# Shaping a Minibinder Against an Oxalobacteraceae GTPase

An arginine on a helix of this GTPase from Oxalobacteraceae sat within reach of two binder helices at once. Nearby lay more arginines, some leucines and valines, and a proline, making a site that was part positive charge and part grease. The binder was an 82-residue minibinder. All structures and outcomes here were computed predictions about the interface, and none was measured.

Target sequence: MTAAVRHATPLTLVSGGRAGEREASIAQVLLPEQPSAVILEGLADGNSILADLAEQTSPSFPLQLLRIAPGCLCCSGNLVLRVTLNRLLRHPPARLFISLADATHIEQLRTWLTASPYDVLLAPQADIVVS

Starting binder: SQIEFLREILVEDRAIRARLLARLAAFGGPSEIAERIRARFRRRHPGFEPEPGENYEDLALLYFMYEDEIEEAERELAALEQ

Structure prediction before any mutation:
Amino acid sequence: MTAAVRHATPLTLVSGGRAGEREASIAQVLLPEQPSAVILEGLADGNSILADLAEQTSPSFPLQLLRIAPGCLCCSGNLVLRVTLNRLLRHPPARLFISLADATHIEQLRTWLTASPYDVLLAPQADIVVS
Amino acid sequence: SQIEFLREILVEDRAIRARLLARLAAFGGPSEIAERIRARFRRRHPGFEPEPGENYEDLALLYFMYEDEIEEAERELAALEQ
């Protein structure tokens, strides 16, 4: 095996409900020994469960939490998401979650995330939809 | 490969940085950083006009996010190409 072997990062899109509910759904599926990254769009709706977990991060439960301002994640001009994702994928986590404040354009975002260069870097998983 | 990923993102990231610099250069208002950016850009792109309604602080933050990412990617690429 070469030292440069890269495996696609499982990507889960999370939508629906309120911000805290989306965070709770992510927290329920995190694995203690797998470094995970979570990109949260928008403001917390109270105390942030994932922010609390990230403050407690240790070698047994590493969690990167990245918050971006509300905006259209599906638009070609969402430059904040692009730069955030590119920075993250230079040293990819074992799993990536993106929590959407508004799922109106989730299919456009999915299309963007499955196009070059991300098509070989990310492996889409089933969405988490909070009802 | 990592080298291919870095080269691919750098091409577009540099183009994005140039467009952000153009928009910052057209912005009015006081700031030492903005003045440095405006002076650099206006020499290269005379006549550019900003989009109405842009927020200078958000645009400057975004510009520096790309500047930092490009510098990190260039450093990593140079190390891999040794």

That arginine was the target's R90. The binder's first helix ran past it toward N86 and R82, while its third helix covered L79, V80, V83 and R87 before reaching R90 from the other side. Every substitution below was made in the binder, on the running best at the time.

## 1. E8Q and M65L

The binder's E8 hydrogen-bonded to the target's S116 and rested on P117, while M65 lay against V83. Together, the substitutions were predicted to strengthen binding, and both entered the running best.

Q8 and L65 kept the same partners. The pose shifted, taking the binder's E12 off R82 and its L62 off V80. Branched leucine may have suited the valine surface, but this mutant could not separate the two changes.

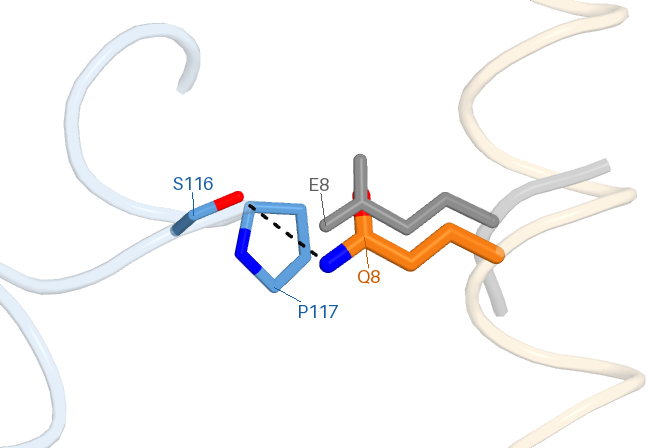
E8Q beside the target's S116 and P117, with the old side chain gray, the new one orange and target residues blue. The close-ups each come from a single predicted structure, whose polar contacts are dashed; the text follows the consensus of the predictions, so the two can differ.

## 2. F5L and E69Q

The binder's F5 nestled among the target's N86, L89, R90, P117 and L121. E69 touched V83 and formed salt bridges with R87 and R90. My reading of the prediction was that this pair weakened binding greatly, and it was dropped.

No reliable pose emerged. Leucine offers less surface than phenylalanine, and glutamine lacks glutamate's charge, so either could have been responsible.

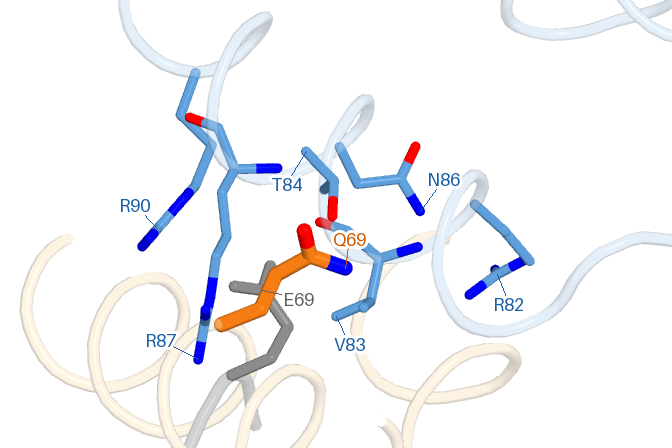
E69Q overlaid on the earlier pose, near the target's R82, V83, T84, N86, R87 and R90.

## 3. F41Y and F48L

Neither F41, in the binder's second helix, nor F48, in a loop, had a lasting contact with the target. This mutant's predicted engagement intensified, and both substitutions were carried forward.

Y41 and L48 made no lasting contact either, so the interface did not explain the gain. An effect on the binder's own fold was one possibility.

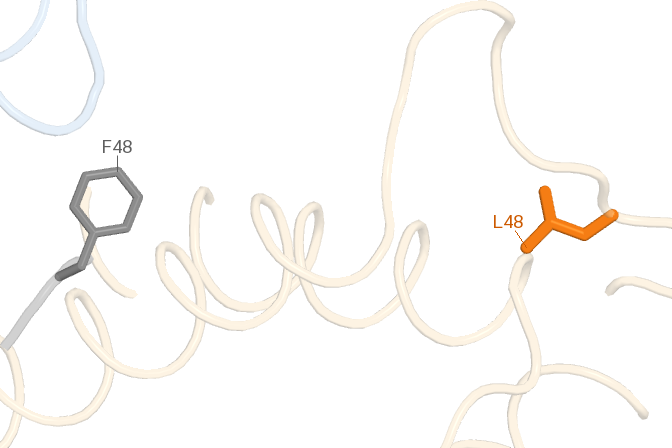
F48L, with the old binder overlaid on the new pose and no target residue close enough to draw.

## 4. L65Y and Y66S

The binder's L65 covered the target's V80 and V83. Y66 lay against L79, R82 and V83 and hydrogen-bonded to the L79 backbone. This pair in the third helix was predicted to weaken binding sharply, and the running best stood.

The mutant had no trustworthy pose. Tyrosine may have crowded the valines, or small, polar serine may have left a greasy surface uncovered.

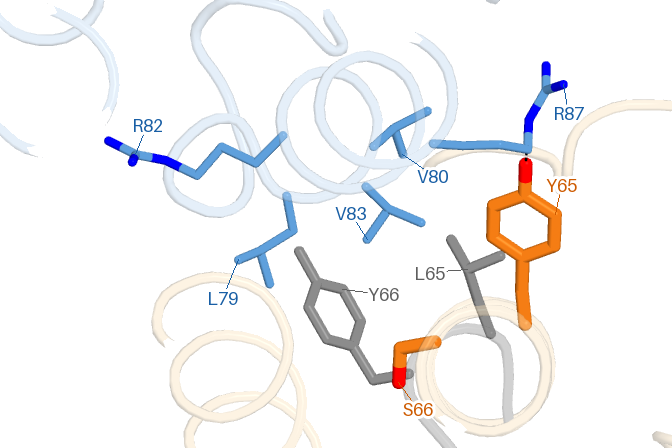
L65Y and Y66S near the target's L79, V80, R82, V83 and R87.

## 5. F5I and Y66R

The binder's F5 sat among the target's N86, L89, P117 and L121, while Y66 spanned L79, R82 and V83. I took the modelled result to mean much weaker binding, and neither substitution was kept.

Again the pose was uncertain. Isoleucine could not reproduce a broad aromatic face, and arginine would have brought positive charge near the target's R82. The cost could not be assigned to either.

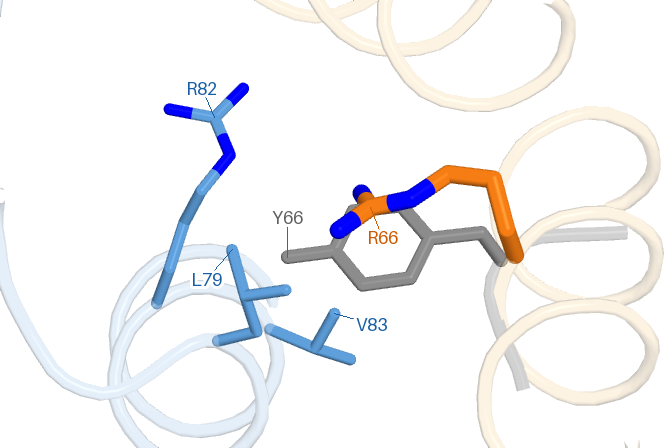
Y66R overlaid on the earlier pose, beside the target's L79, R82 and V83.

## 6. L6H and Q8M

The binder's L6 leaned on the target's R90, and Q8 touched P117 while hydrogen-bonding to S116. Predicted engagement remained about steady, and the running best was retained.

H6 stayed against R90 and added a hydrogen bond to it. M8 touched S116 and P117 without one, and the binder's E76 lost its salt bridge to R90. Gains and losses may have cancelled.

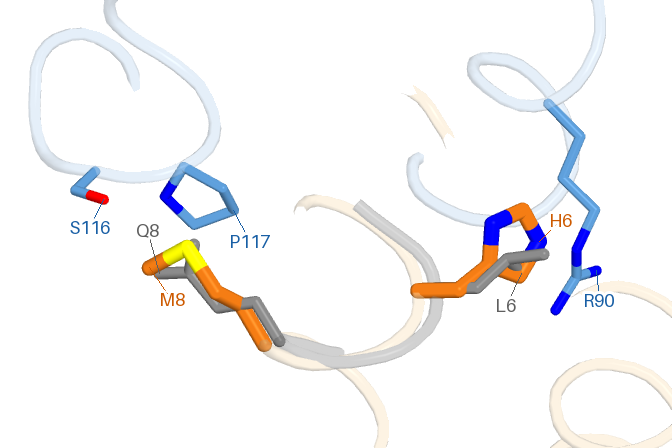
Q8M and L6H with the target's R90, S116 and P117.

## 7. E76D

The binder's E76 formed a salt bridge with the target's R90. Shortening this acid by one carbon was predicted to strengthen binding, and D76 joined the running best.

The bridge survived, and the binder's E72 gained one to R87. The binder's Q2 settled against R90, moving its hydrogen bond from that residue's backbone to L89's. The shorter acid probably let its neighbors fit the arginines better.

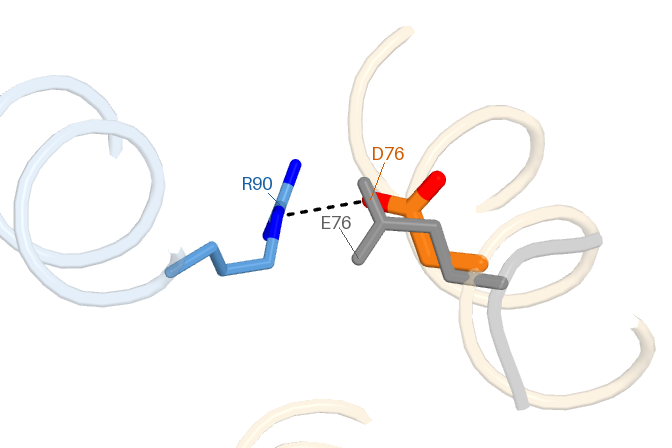
E76D beside the target's R90.

## 8. L62R

The binder's L62 rested on the target's L79. As I read the prediction, arginine here weakened binding severely, and leucine stayed.

No dependable pose was found. A charged group was probably a poor replacement in a leucine-to-leucine contact, especially against a site already rich in positive charge.

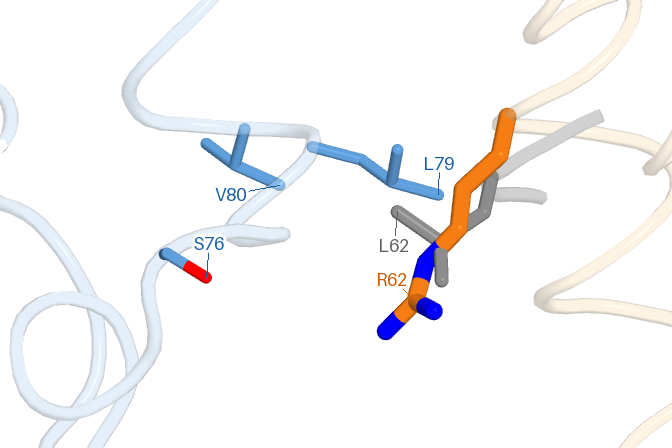
L62R near the target's S76, L79 and V80.

## 9. E12Y

The binder's E12 lay along the target's R82 and formed a salt bridge with it. The tyrosine mutant's predicted engagement faded badly, and it was set aside.

Y12 only grazed R82, the pose moved, and the binder's F5 slipped off N86. Aromatic rings can stack on arginine, but this one apparently could not replace the charge pairing.

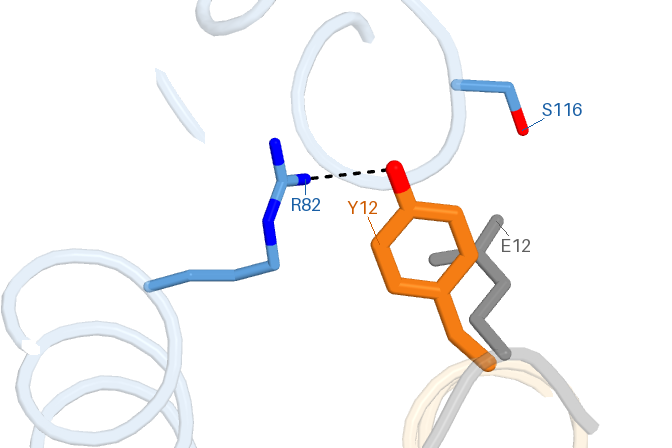
E12Y with the target's R82 and S116.

## 10. L20F and L65M

The binder's L20 had no persistent target contact, whereas L65 touched both V80 and V83. These hydrophobic swaps were predicted to weaken binding greatly, and neither was adopted.

F20 reached the target's L79, but the binder's L62 lost its hold there, and M65 kept only V83. The new ring may have displaced a useful contact, though the methionine clouded that interpretation.

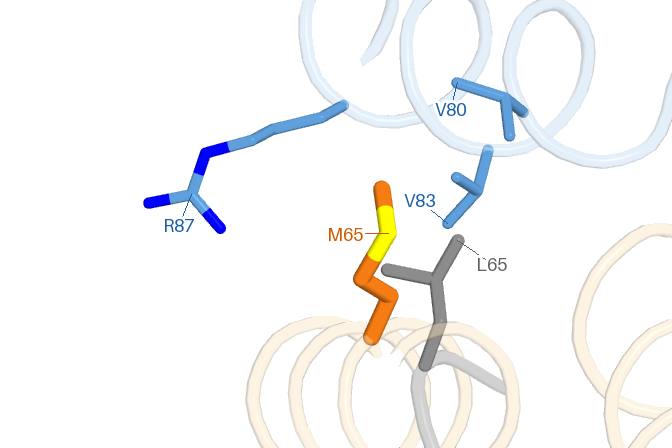
L65M near the target's V80, V83 and R87.

## 11. L65M

Here the binder's L65, lying across the target's V80 and V83, went back to methionine with no accompanying change. My interpretation of the model was that binding weakened, so leucine remained.

M65 again missed V80, although the binder's L62 picked it up. Leucine's branched shape seemed the better fit for the valines. The loss was smaller than in the previous mutant, suggesting that L20F had added a cost.

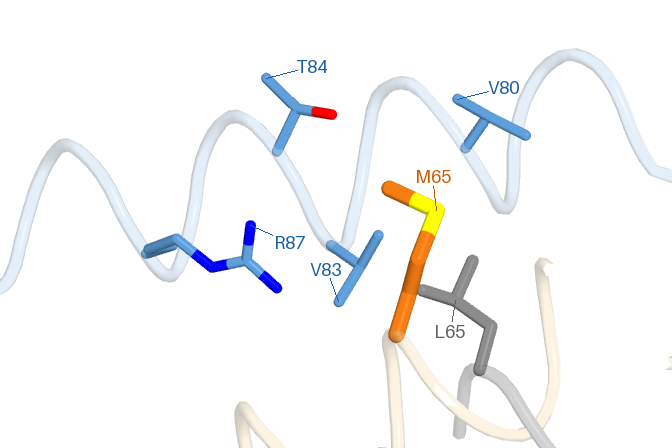
L65M with the target's V80, V83, T84 and R87.

## 12. D76R

The binder's D76 was paired with the target's R90 through a salt bridge. With the charge reversed, predicted engagement faded, and aspartate was kept.

R76 merely brushed R90 and H91, and the binder's E72 lost its bridges to R87 and R90. Repulsion likely unsettled the surrounding charge network, consistent with both acids having fared better here.

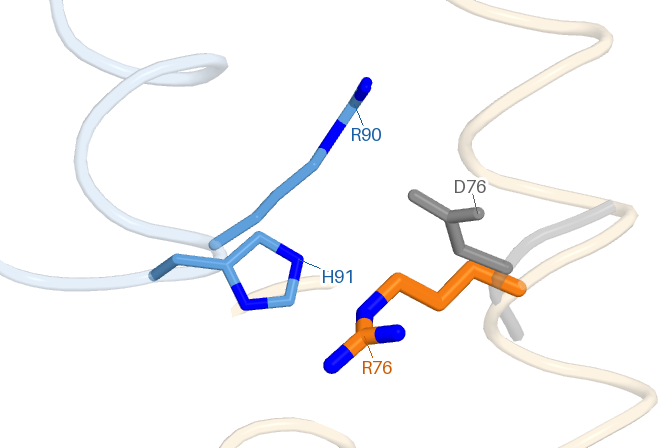
D76R beside the target's R90 and H91.

## 13. L6I and E69L

The binder's L6 touched the target's R90, while E69 lay on V83 and bridged R87 and R90. This double substitution was predicted to weaken binding drastically and was discarded.

It gave no credible pose. Both mutants that removed the charge at 69 had now fared this way, which pointed toward the acid, but each carried a second change.

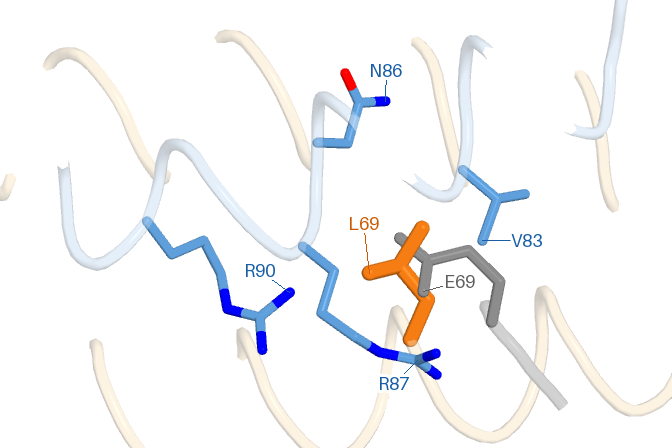
E69L among the target's V83, N86, R87 and R90.

## 14. L6Q

The binder's L6, resting against the target's R90, became glutamine. I understood the computed result as weaker binding, and the running best kept leucine.

Q6 scarcely reached R90. Contacts rearranged elsewhere, with the binder's F5 trading N86 for Y118 and its L65 leaving V80. Since histidine had been tolerated alongside Q8M, the trouble was probably poor packing against the arginine more than polarity itself.

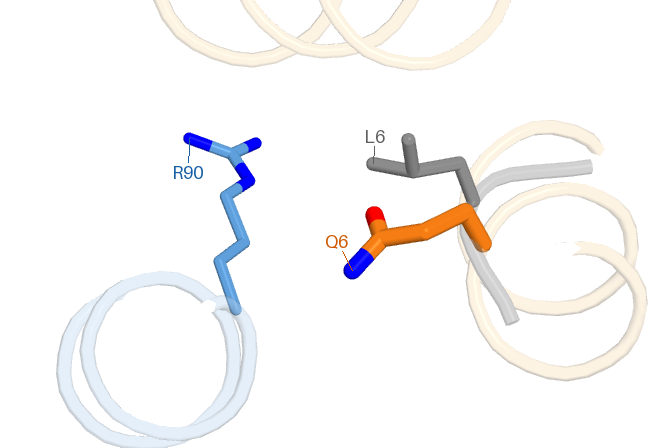
L6Q beside the target's R90.

## 15. Q2I

The binder's Q2 lay against the target's R90 and hydrogen-bonded to the backbone of L89. The isoleucine mutant's predicted engagement fell steeply, so glutamine stayed.

I2 still touched R90, but its side chain could not form the hydrogen bond. With little else changing, that bond looked like an important anchor.

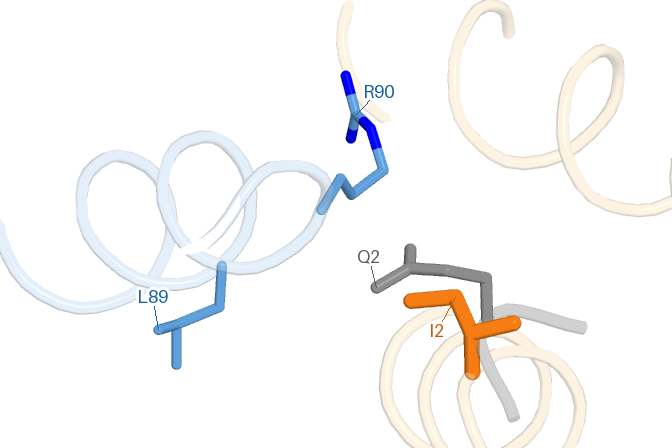
Q2I near the target's L89 and R90.

## 16. R23M and L65M

The binder's R23 made no regular contact with the target, and L65 covered V80 and V83. Methionine at both positions was predicted to weaken binding heavily, and the running best was unchanged.

M23 remained off the interface. M65 lost V80 while gaining a backbone hydrogen bond to R87, and the binder's D13 lost its salt bridge to R82. The drop exceeded that for L65M alone, so R23M may have done indirect harm.

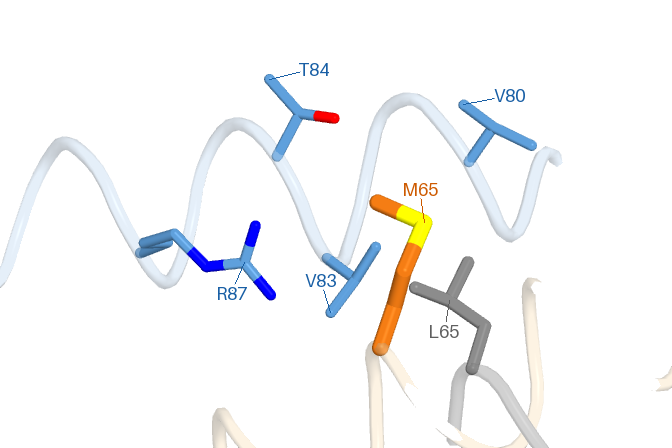
L65M among the target's V80, V83, T84 and R87.

## 17. Y66M

The binder's Y66 lay on the target's L79 and V83 and hydrogen-bonded to the L79 backbone. I read the prediction as leaving binding roughly unchanged, and tyrosine was retained.

M66 made only glancing contact with V83, so the contacts did not explain the tolerance. Tyrosine appeared replaceable, which suggested that the earlier losses with serine and arginine came from those particular side chains or their companion substitutions.

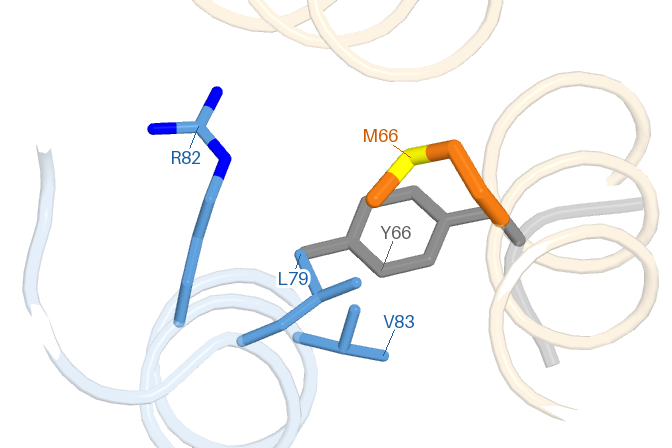
Y66M near the target's L79, R82 and V83.

## 18. I9L

The binder's I9 sat against the target's N86. Predicted engagement for the leucine mutant dropped sharply, and isoleucine stayed.

L9 still touched N86, but the binder's F5 lost N86 and P117, and Q2 moved its hydrogen bond from L89 to R90. Shifting the branch point apparently disturbed how the first helix was seated.

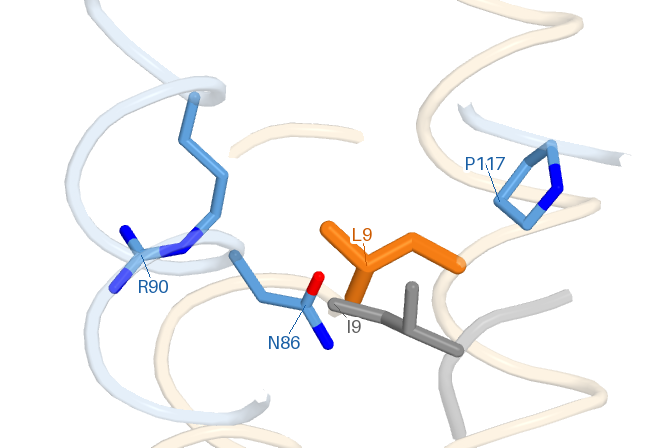
I9L with the target's N86, R90 and P117.

## What this target wants

The best design was the seventh mutant, carrying E8Q, F41Y, F48L, M65L and E76D. It had a confidently modelled interface and was predicted to bind far better than the starting binder.

Final binder: SQIEFLRQILVEDRAIRARLLARLAAFGGPSEIAERIRARYRRRHPGLEPEPGENYEDLALLYFLYEDEIEEAERDLAALEQ

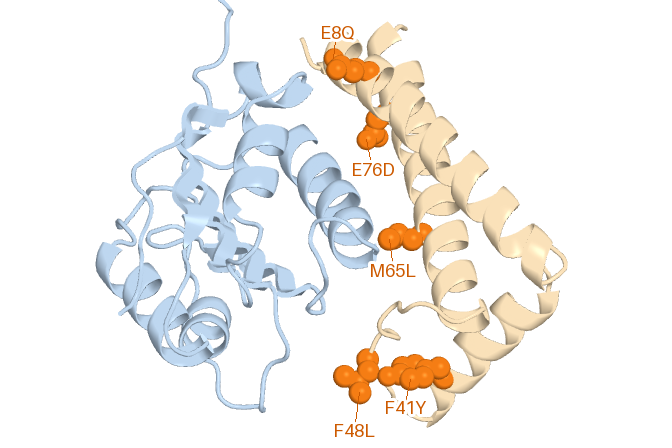
The final complex, with the target pale blue, the binder pale orange and the side chains that differ from the start shown as orange spheres.

The predictions favored acids facing the target's arginines: binder E12 and D13 at R82, and E69, E72 and D76 around R87 and R90. Single substitutions supported this at 12 and 76, where aspartate beat glutamate. The case for E69 rested on double mutants, and D13 and E72 were never varied.

They also favored closely fitted hydrophobic side chains, with binder L62 on the target's L79, L65 across V80 and V83, I9 on N86 and L6 against R90. Binder Q2 supplied a backbone hydrogen bond that seemed worth preserving. F5 filled the patch around L89, P117 and L121, though it was never changed alone. Position 66 accepted methionine, and positions 6 and 8 tolerated a joint change.

The predictions argued against arginine at 62 or 76, removing the acid at 12 or probably 69, and losing the hydrogen bond at 2. Even swaps as mild as I9L and L65M carried a predicted cost, so shape mattered along with chemistry.